# Interface edits to a helical minibinder against a GIY-YIG domain protein

The starting design was a 67-residue minibinder that laid two helices against a GIY-YIG domain-containing protein from Actinomycetes. All structures and binding effects described here were predicted by computation, and none was measured.

Target sequence: MPGRRYLLTSWLVRAMIPEHTIGTYTLWAPDAPIYIGRSDTCLRRRLIEHTATWAPDTRFTFDVSRTAQDAFAMECSLFHALGDSTSNVEHPPRASRSDPACPFCRSTVTAILDNRLTQGMNQ

Starting binder sequence: SSVEEDVEEIKEKHREILRIARKVVRMIAEGAPKEEIRKALSYLSEKEEELKAFLAKVKEKLRRARQ

Co-folded model of the target and the binder:
């Protein structure tokens, strides 16, 4: 059941997440989110790798995506909402250079400025 | 609402946007009237702006909680 916080153990990860599933995840300390990530190939493998890294009471939530592009967009949303409160250091990378960039970065400010210049020219 | 609830709301807003986007793609492929496509794109844009506003709200809530 996506949304419920599960204890981060190899057993529960295998029980909840099929192999070769694309998606995003959040890792949780008892009181706060501590890490955000995604897998473009196998969410199960990525979360199992984390079981060796984090405190024993760490929990996870996840969301399944149809494509790597959808997972990237979801990861970006979570990062922009939560990233200052987690241990994430770097902005999520695109799955491919040809994919759309994050819509929530400082390029949003540039896009706003570009829109104003364009609107001014059309007036 | 708790941070967990906010995360689930972010996910739900994303799912809605994707559902609408897929509907628009179907409308174009099926040759729907131009006005119907325009209305659907406007609605999609509204939902995207709602998500952006909600992300900013969650970020500010968490910033204040750290003070």
């Amino acid at each position: 059941m996506p949304g419920r916080r599960y204890l981060l153990t190899s057993w529960l990860v295998r029980a909840m997440i099929p192999e070769h599933t694309i998606g995003t995840y959040t890792l949780w300390a008892p009181d706060a989110p501590i890490y955000i990530g995604r897998s473009d190939t196998c969410l199960r493998r990525r979360l199992i790798e984390h079981t060796a890294t984090w405190a024993p009471d760490t929990r996870f939530t996840f969301d399944v995506s149809r494509t790597a592009q959808d997972a990237f967009a979801m990861e970006c949303s979570l990062f922009h909402a939560l990233g200052d409160s987690t241990s994430n250091v770097e902005h999520p990378p695109r799955a491919s250079r040809s994919d759309p960039a994050c819509p929530f970065c400082r390029s949003t400010v540039t896009a706003i400025l570009d829109n104003r210049l364009t609107q001014g020219m059309n007036q | 609402s708790s941070v967990e609830e906010d995360v689930e709301e972010i996910k739900e807003k994303h799912r809605e946007i994707l559902r609408i986007a897929r509907k628009v793609v179907r409308m174009i492929a099926e040759g729907a009237p131009k006005e119907e496509i325009r209305k659907a794109l406007s609605y999609l844009s509204e939902k995207e702006e709602e998500l952006k506003a909600f992300l900013a709200k969650v970020k500010e809530k968490l910033r204040r909680a750290r003070q």

The binder's first helix began on the target's strands, near Trp28 and Pro33, passed Asp63, and continued along a target helix bearing Asp70, Met74 and Ser77. Its second helix lay against target Phe104, Ala81 and Leu82. Each candidate was made from the best design so far, termed the incumbent, and compared with it.

## Contacts along both helices

The first candidate combined V7L, I10T and R22K. Binder Val7 had packed against target Trp28 and Leu82, Ile10 had grazed Ser77, Leu78 and Ala81, and Arg22 had sat near the like-charged Arg66. With these edits, the target was predicted to be held far more weakly. No reliable pose emerged, so the loss could not be traced to a contact or to any one edit.

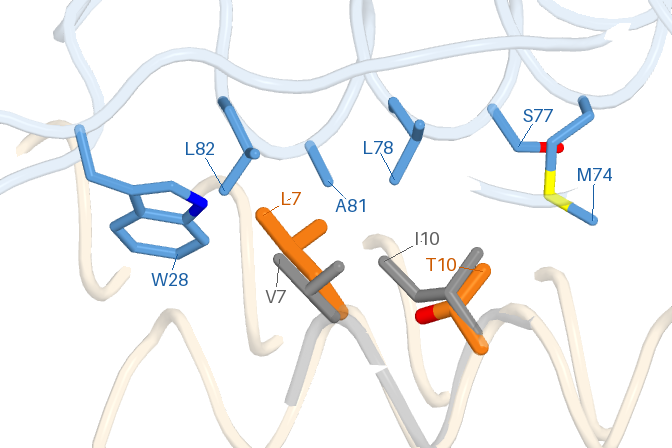
V7L and I10T near target Trp28, Leu78 and Leu82, with old side chains in gray, new ones in orange and target residues in blue. Each close-up shows one of several predicted models, with close polar atoms joined by dashes; the text counts only contacts that most of the models share.

E8K reversed the charge of binder Glu8, which had rested against target Gly3. Relative to the incumbent, it greatly weakened the predicted association, and the binder could not be placed with confidence. Gly3 is followed by two arginines, so a plausible explanation was that lysine brought positive charge to an already positive stretch of the target.

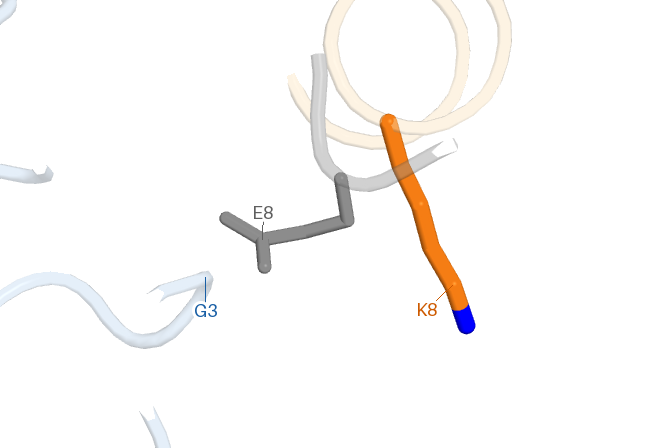
E8K beside target Gly3.

In the second helix, K59P replaced a lysine that had packed on target Ala81. The outcome for predicted binding was a steep decline, with no dependable pose. Proline lacks a backbone amide hydrogen, and within a helix it probably disrupted the segment facing Ala81.

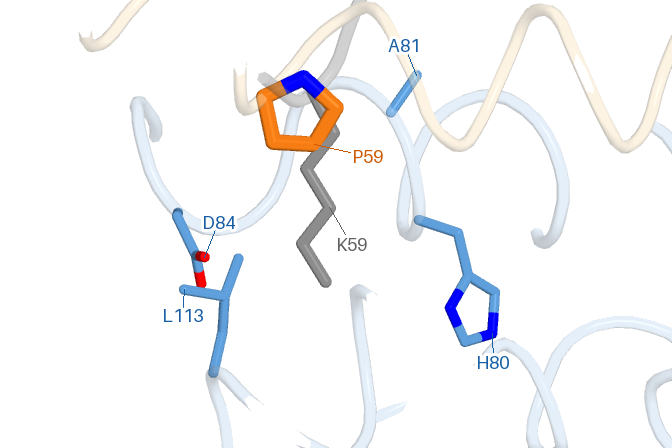
K59P near target His80, Ala81 and Asp84.

E8D, K11R and L51F were tested together. Binder Glu8 had touched target Gly3, and Leu51 had lightly brushed Ser77 and Phe104. Lys11 had hydrogen-bonded to the backbone of Phe62 and packed against Asp63 and Met74. The model indicated a much looser hold on the target and gave no trustworthy pose. All three edits preserved charge, which suggested that side-chain size or shape mattered at one or more of these sites.

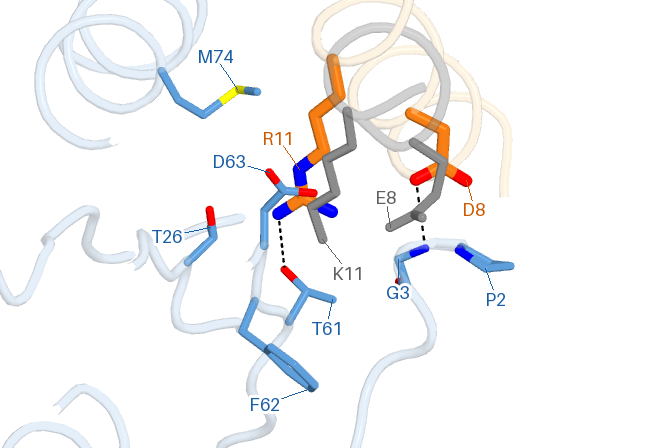
K11R and E8D near target Gly3, Phe62, Asp63 and Met74.

## The surface around target Ser77 and Phe104

H14N altered a binder histidine that had packed on target Ala73 and Met74 and hydrogen-bonded to Ser77. Compared with the incumbent, the edit strengthened the predicted association, and it was carried forward. Asn14 kept the Met74 contact and the Ser77 hydrogen bond but no longer reached Ala73, while binder Ile10 now packed on Ser77. The smaller amide may have let the helix settle closer without giving up its polar partner.

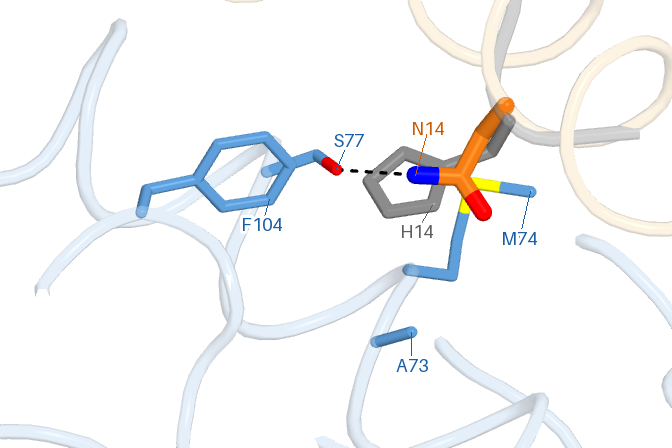
H14N with target Ala73, Met74 and Ser77.

K52W placed a large aromatic ring where binder Lys52 had lain against target Phe104. The computed result was a large drop in binding. Trp52 still touched Phe104, but the pose shifted, and a contact between binder Leu41 and target Leu113 was lost. The rigid indole apparently could not be accommodated in the same way as the flexible lysine.

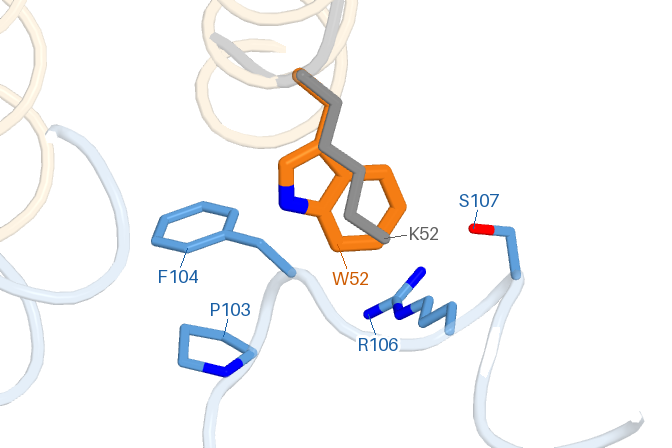
K52W near target Pro103 and Phe104.

The next candidate carried K11R, K52F and L55E. Binder Lys11 had engaged target Phe62, Asp63 and Met74, Lys52 had touched Phe104, and Leu55 had packed against Ser77, Ala81 and Phe104. This version was expected to grip the target far less tightly, and its placement was uncertain. A carboxylate in the largely nonpolar site of Leu55 was a likely cost, although the other two edits could also have contributed.

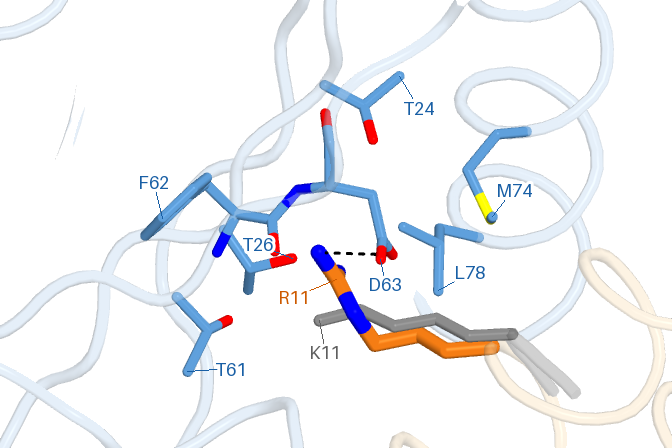
K11R near target Phe62, Asp63 and Met74.

R15S, E48P and V58A changed three kinds of contact. Binder Arg15 had formed a salt bridge with target Asp63, Glu48 had hydrogen-bonded to Ser107, and Val58 had packed on Ala81. Against the incumbent, the set sharply weakened the modelled association and left no credible pose. It removed a charge partner, put proline inside a helix and trimmed a hydrophobic side chain, any of which might have been responsible.

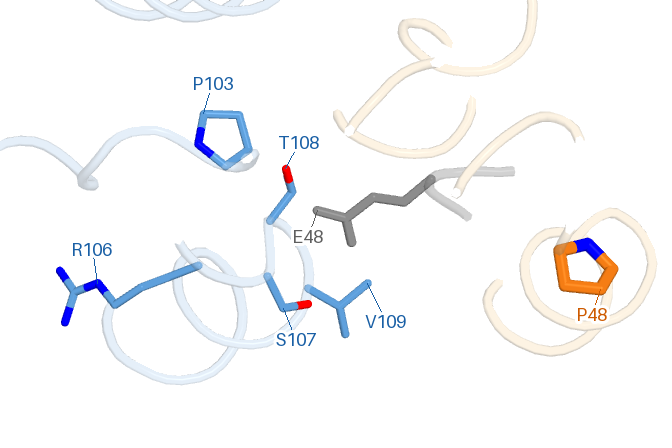
E48P near target Arg106, Ser107 and Thr108.

L51I exchanged binder Leu51, which by now packed on target Phe104, for its isomer. Predicted binding fell steeply. Ile51 still touched Phe104, but binder Ile10 lost its contact with Ser77. Branching closer to the backbone may have disturbed the fit between the binder's helices, though the contacts did not account for so large an effect.

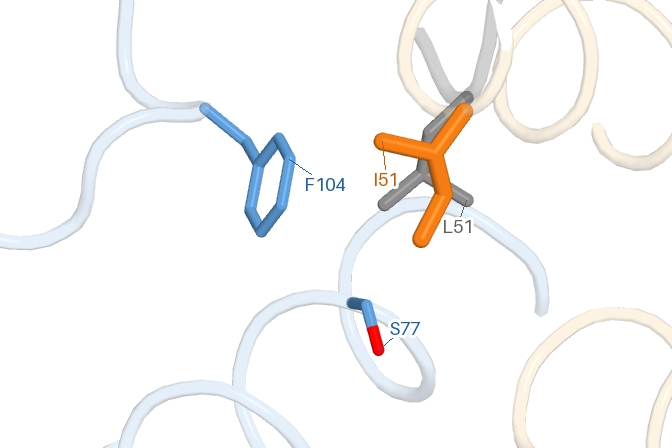
L51I with target Ser77 and Phe104.

## The patch around target Trp28

E4P edited the start of the first helix, where binder Glu4 had packed against target Arg5 and Trp28 and formed a salt bridge with Arg5. With proline there, the target was predicted to be held more tightly, and the candidate became the incumbent. Pro4 retained both packing contacts without the salt bridge. Binder Glu8 gained a hydrogen bond to the backbone of target Gly3, while Leu41 lost contact with Leu113. Proline is well tolerated in the first turn of a helix, and here it may have steadied the helix while presenting a nonpolar ring to Trp28.

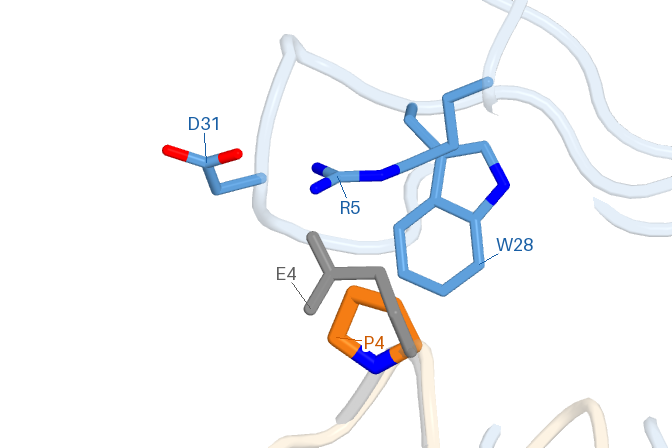
E4P with target Arg5 and Trp28.

V7L, K52E and L62Q followed. Binder Val7 had contacted target Trp28 and Leu82, Lys52 had contacted Phe104, and Leu62 had packed on Leu82. Relative to the incumbent, the predicted association was much weaker, and no convincing pose was found. Enlarging Val7 and making Leu62 polar could both have spoiled the packing around Leu82, but neither effect was separated from the charge reversal at position 52.

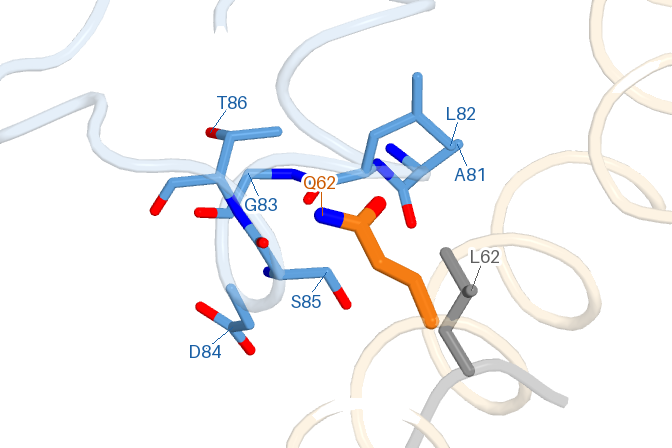
L62Q near target Ala81, Leu82 and Ser85.

## The helix bearing target Asp70 to Asp84 and its neighbors

Another candidate combined E8L, L18F and K59H. Binder Glu8 had packed on target Gly3 and hydrogen-bonded to its backbone, and Leu18 had touched Asp70. Lys59 had packed on Ala81 and formed a salt bridge with Asp84. The outcome for predicted binding was an improvement, and all three edits were retained.

Leu8 packed on target Pro2, and Phe18 covered Ala73 as well as Asp70. His59 kept the Ala81 contact and met Asp84 through a hydrogen bond, while binder Leu55 lost its contact with Ala81. Added nonpolar packing was a reasonable explanation, but this comparison alone could not apportion the gain.

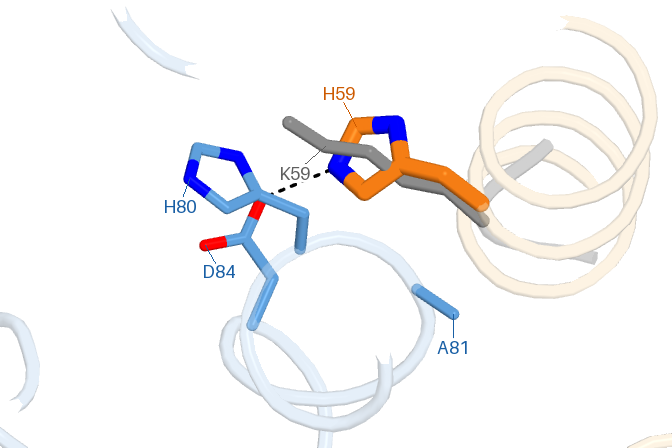
K59H with target His80, Ala81 and Asp84.

F18L restored leucine in place of the binder ring that had spanned target Asp70 and Ala73, leaving Leu8 and His59 intact. With this reversion, the target was expected to be bound far more weakly. Leu18 touched only Asp70, and the pose shifted. The single edit showed that the incumbent depended on Phe18, probably because the broader ring reached the small side chain of Ala73 and helped hold the helix in place.

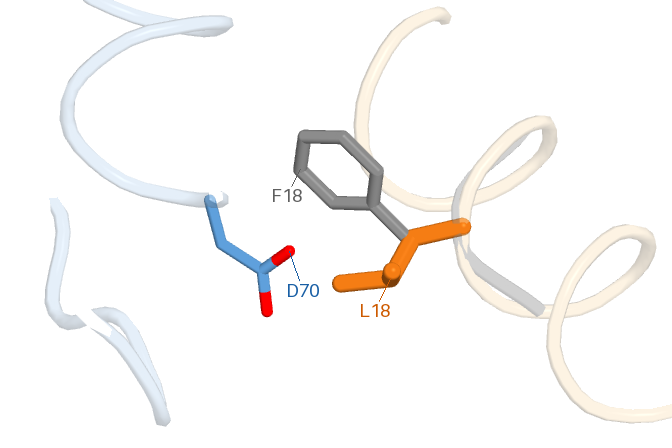
F18L beside target Asp70.

V3I, K11Q and V25S were introduced together. Binder Val3 had packed on target Trp28 and Pro33, whereas Val25 had made no consistent contact. Lys11 had touched Asp63 and Met74 and hydrogen-bonded to the Phe62 backbone. Compared with the incumbent, the set strengthened the computed association, and it was adopted.

Ile3 kept the same partners, and Ser25 likewise had no persistent contact. Gln11 still packed on Asp63 and Met74 but lacked the backbone hydrogen bond, and binder Leu55 regained Ala81. Isoleucine may have covered Trp28 more fully, but the contacts did not identify the source of the gain.

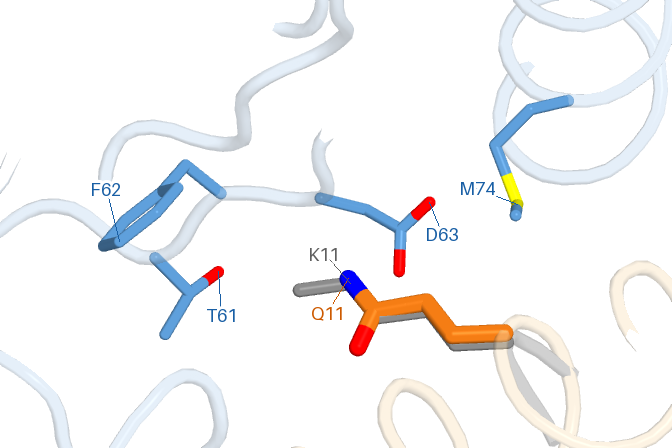
K11Q with target Phe62, Asp63 and Met74.

L55F enlarged the binder leucine that had packed against target Ser77, Ala81 and Phe104. The result was a decline in predicted binding. Phe55 kept those partners and added His80, and binder Leu62 gained a contact with Ser85. Binder His59, however, lost Ala81 and packed on Asp84. The ring may have nudged the second helix out of its preferred position, so that broader contact did not mean a better fit.

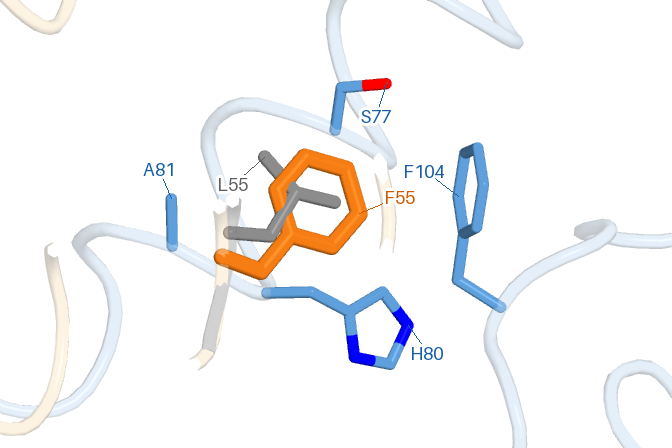
L55F with target Ser77, His80, Ala81 and Phe104.

N14F, F18Y and L62T made up the next candidate. Binder Asn14 had packed on target Met74 and hydrogen-bonded to Ser77, Phe18 had covered Asp70 and Ala73, and Leu62 had packed on Leu82. The edited binder was predicted to hold the target much less tightly.

Phe14 touched Ala73 and Met74 but could not hydrogen-bond to Ser77, and Tyr18 touched only Asp70. Thr62 exchanged the Leu82 packing for a hydrogen bond to the Ala81 backbone. Binder Val7 also gained target Leu78, and His59 formed a backbone hydrogen bond with Ala81. The new contacts apparently did not compensate for those lost, although no single edit could be blamed.

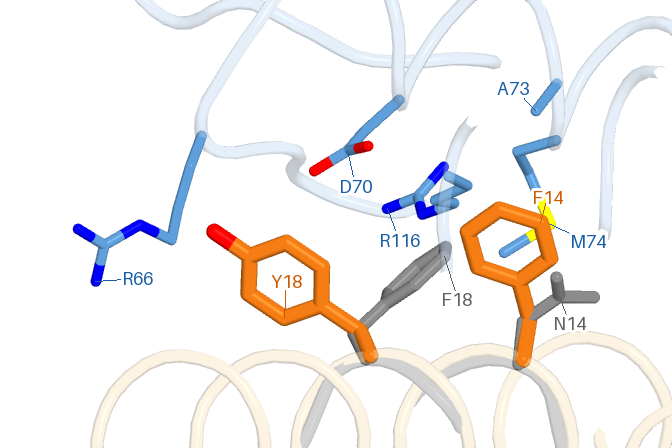
N14F and F18Y near target Asp70, Ala73 and Met74.

## The target-facing side of the first helix

V7M, F18Y and R22Q were spread along this helix. Binder Val7 had packed on target Trp28 and Leu82, Phe18 on Asp70 and Ala73, and Arg22 on Arg66 despite their shared charge. Relative to the incumbent, the modelled association was greatly weakened, and the pose was unresolved. Any relief of repulsion at Arg66 may have been outweighed by a longer side chain at position 7 or the added hydroxyl at position 18.

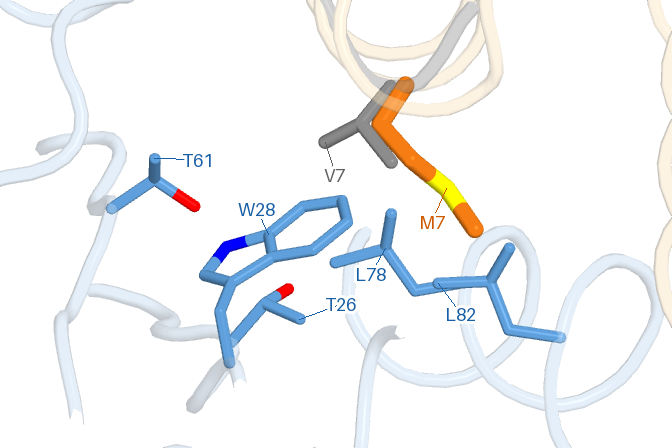
V7M near target Trp28, Leu78 and Leu82.

Q11D replaced the binder glutamine that had packed against target Asp63 and Met74. The predicted consequence was a large loss of binding, with no reliable placement. Aspartate probably set a negative charge against Asp63 while offering less reach toward Met74 than either glutamine or lysine.

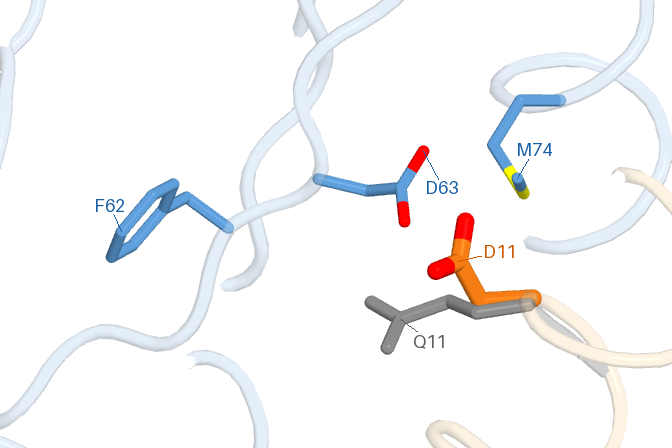
Q11D near target Phe62, Asp63 and Met74.

## What the target favored in a binder

The best design overall carried V3I, E4P, E8L, K11Q, H14N, L18F, V25S and K59H. It was predicted to bind far better than the starting design, and its interface was modelled with confidence.

Final binder sequence: SSIPEDVLEIQEKNREIFRIARKVSRMIAEGAPKEEIRKALSYLSEKEEELKAFLAKVHEKLRRARQ

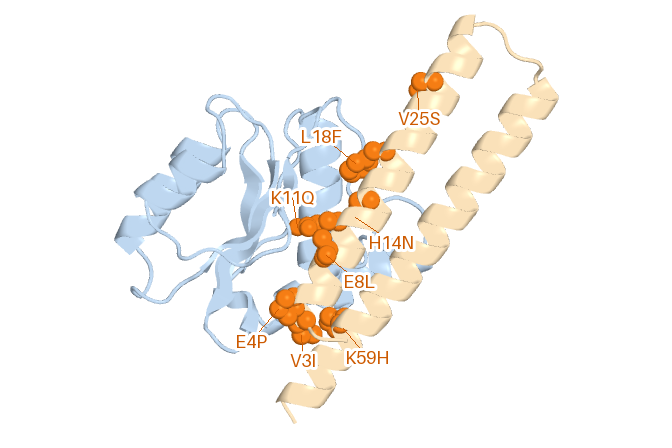
The final complex, with the target in pale blue, the binder in pale orange and side chains that differ from the start as orange spheres.

The predictions favored nonpolar cover for the target's Trp28, Leu78 and Leu82, supplied by binder Ile3, Pro4, Val7, Ile10 and Leu62. Further along the first helix, they favored a small polar side chain, Asn14, to hydrogen-bond with target Ser77, and a phenyl ring, Phe18, over Asp70 and Ala73. Each of these two choices was supported by a single edit, as was Pro4. Target Asp63 was met by neutral Gln11 and a salt bridge from Arg15. On the second helix, the preferred arrangement set Leu51, Lys52 and Leu55 against target Phe104, and Val58 and His59 against Ala81, with His59 also hydrogen-bonding to Asp84.

The predictions disfavored positive charge at binder position 8, negative charge at 11, a return to leucine at 18, isoleucine at 51, and the tested aromatic rings at 52 and 55. Proline suited the start of the first helix but was costly at position 59 within the second. Larger residues at 7, arginine at 11, tyrosine at 18 and polar residues at 62 appeared only in combinations with weaker predicted binding, so the case against each of them remained tentative.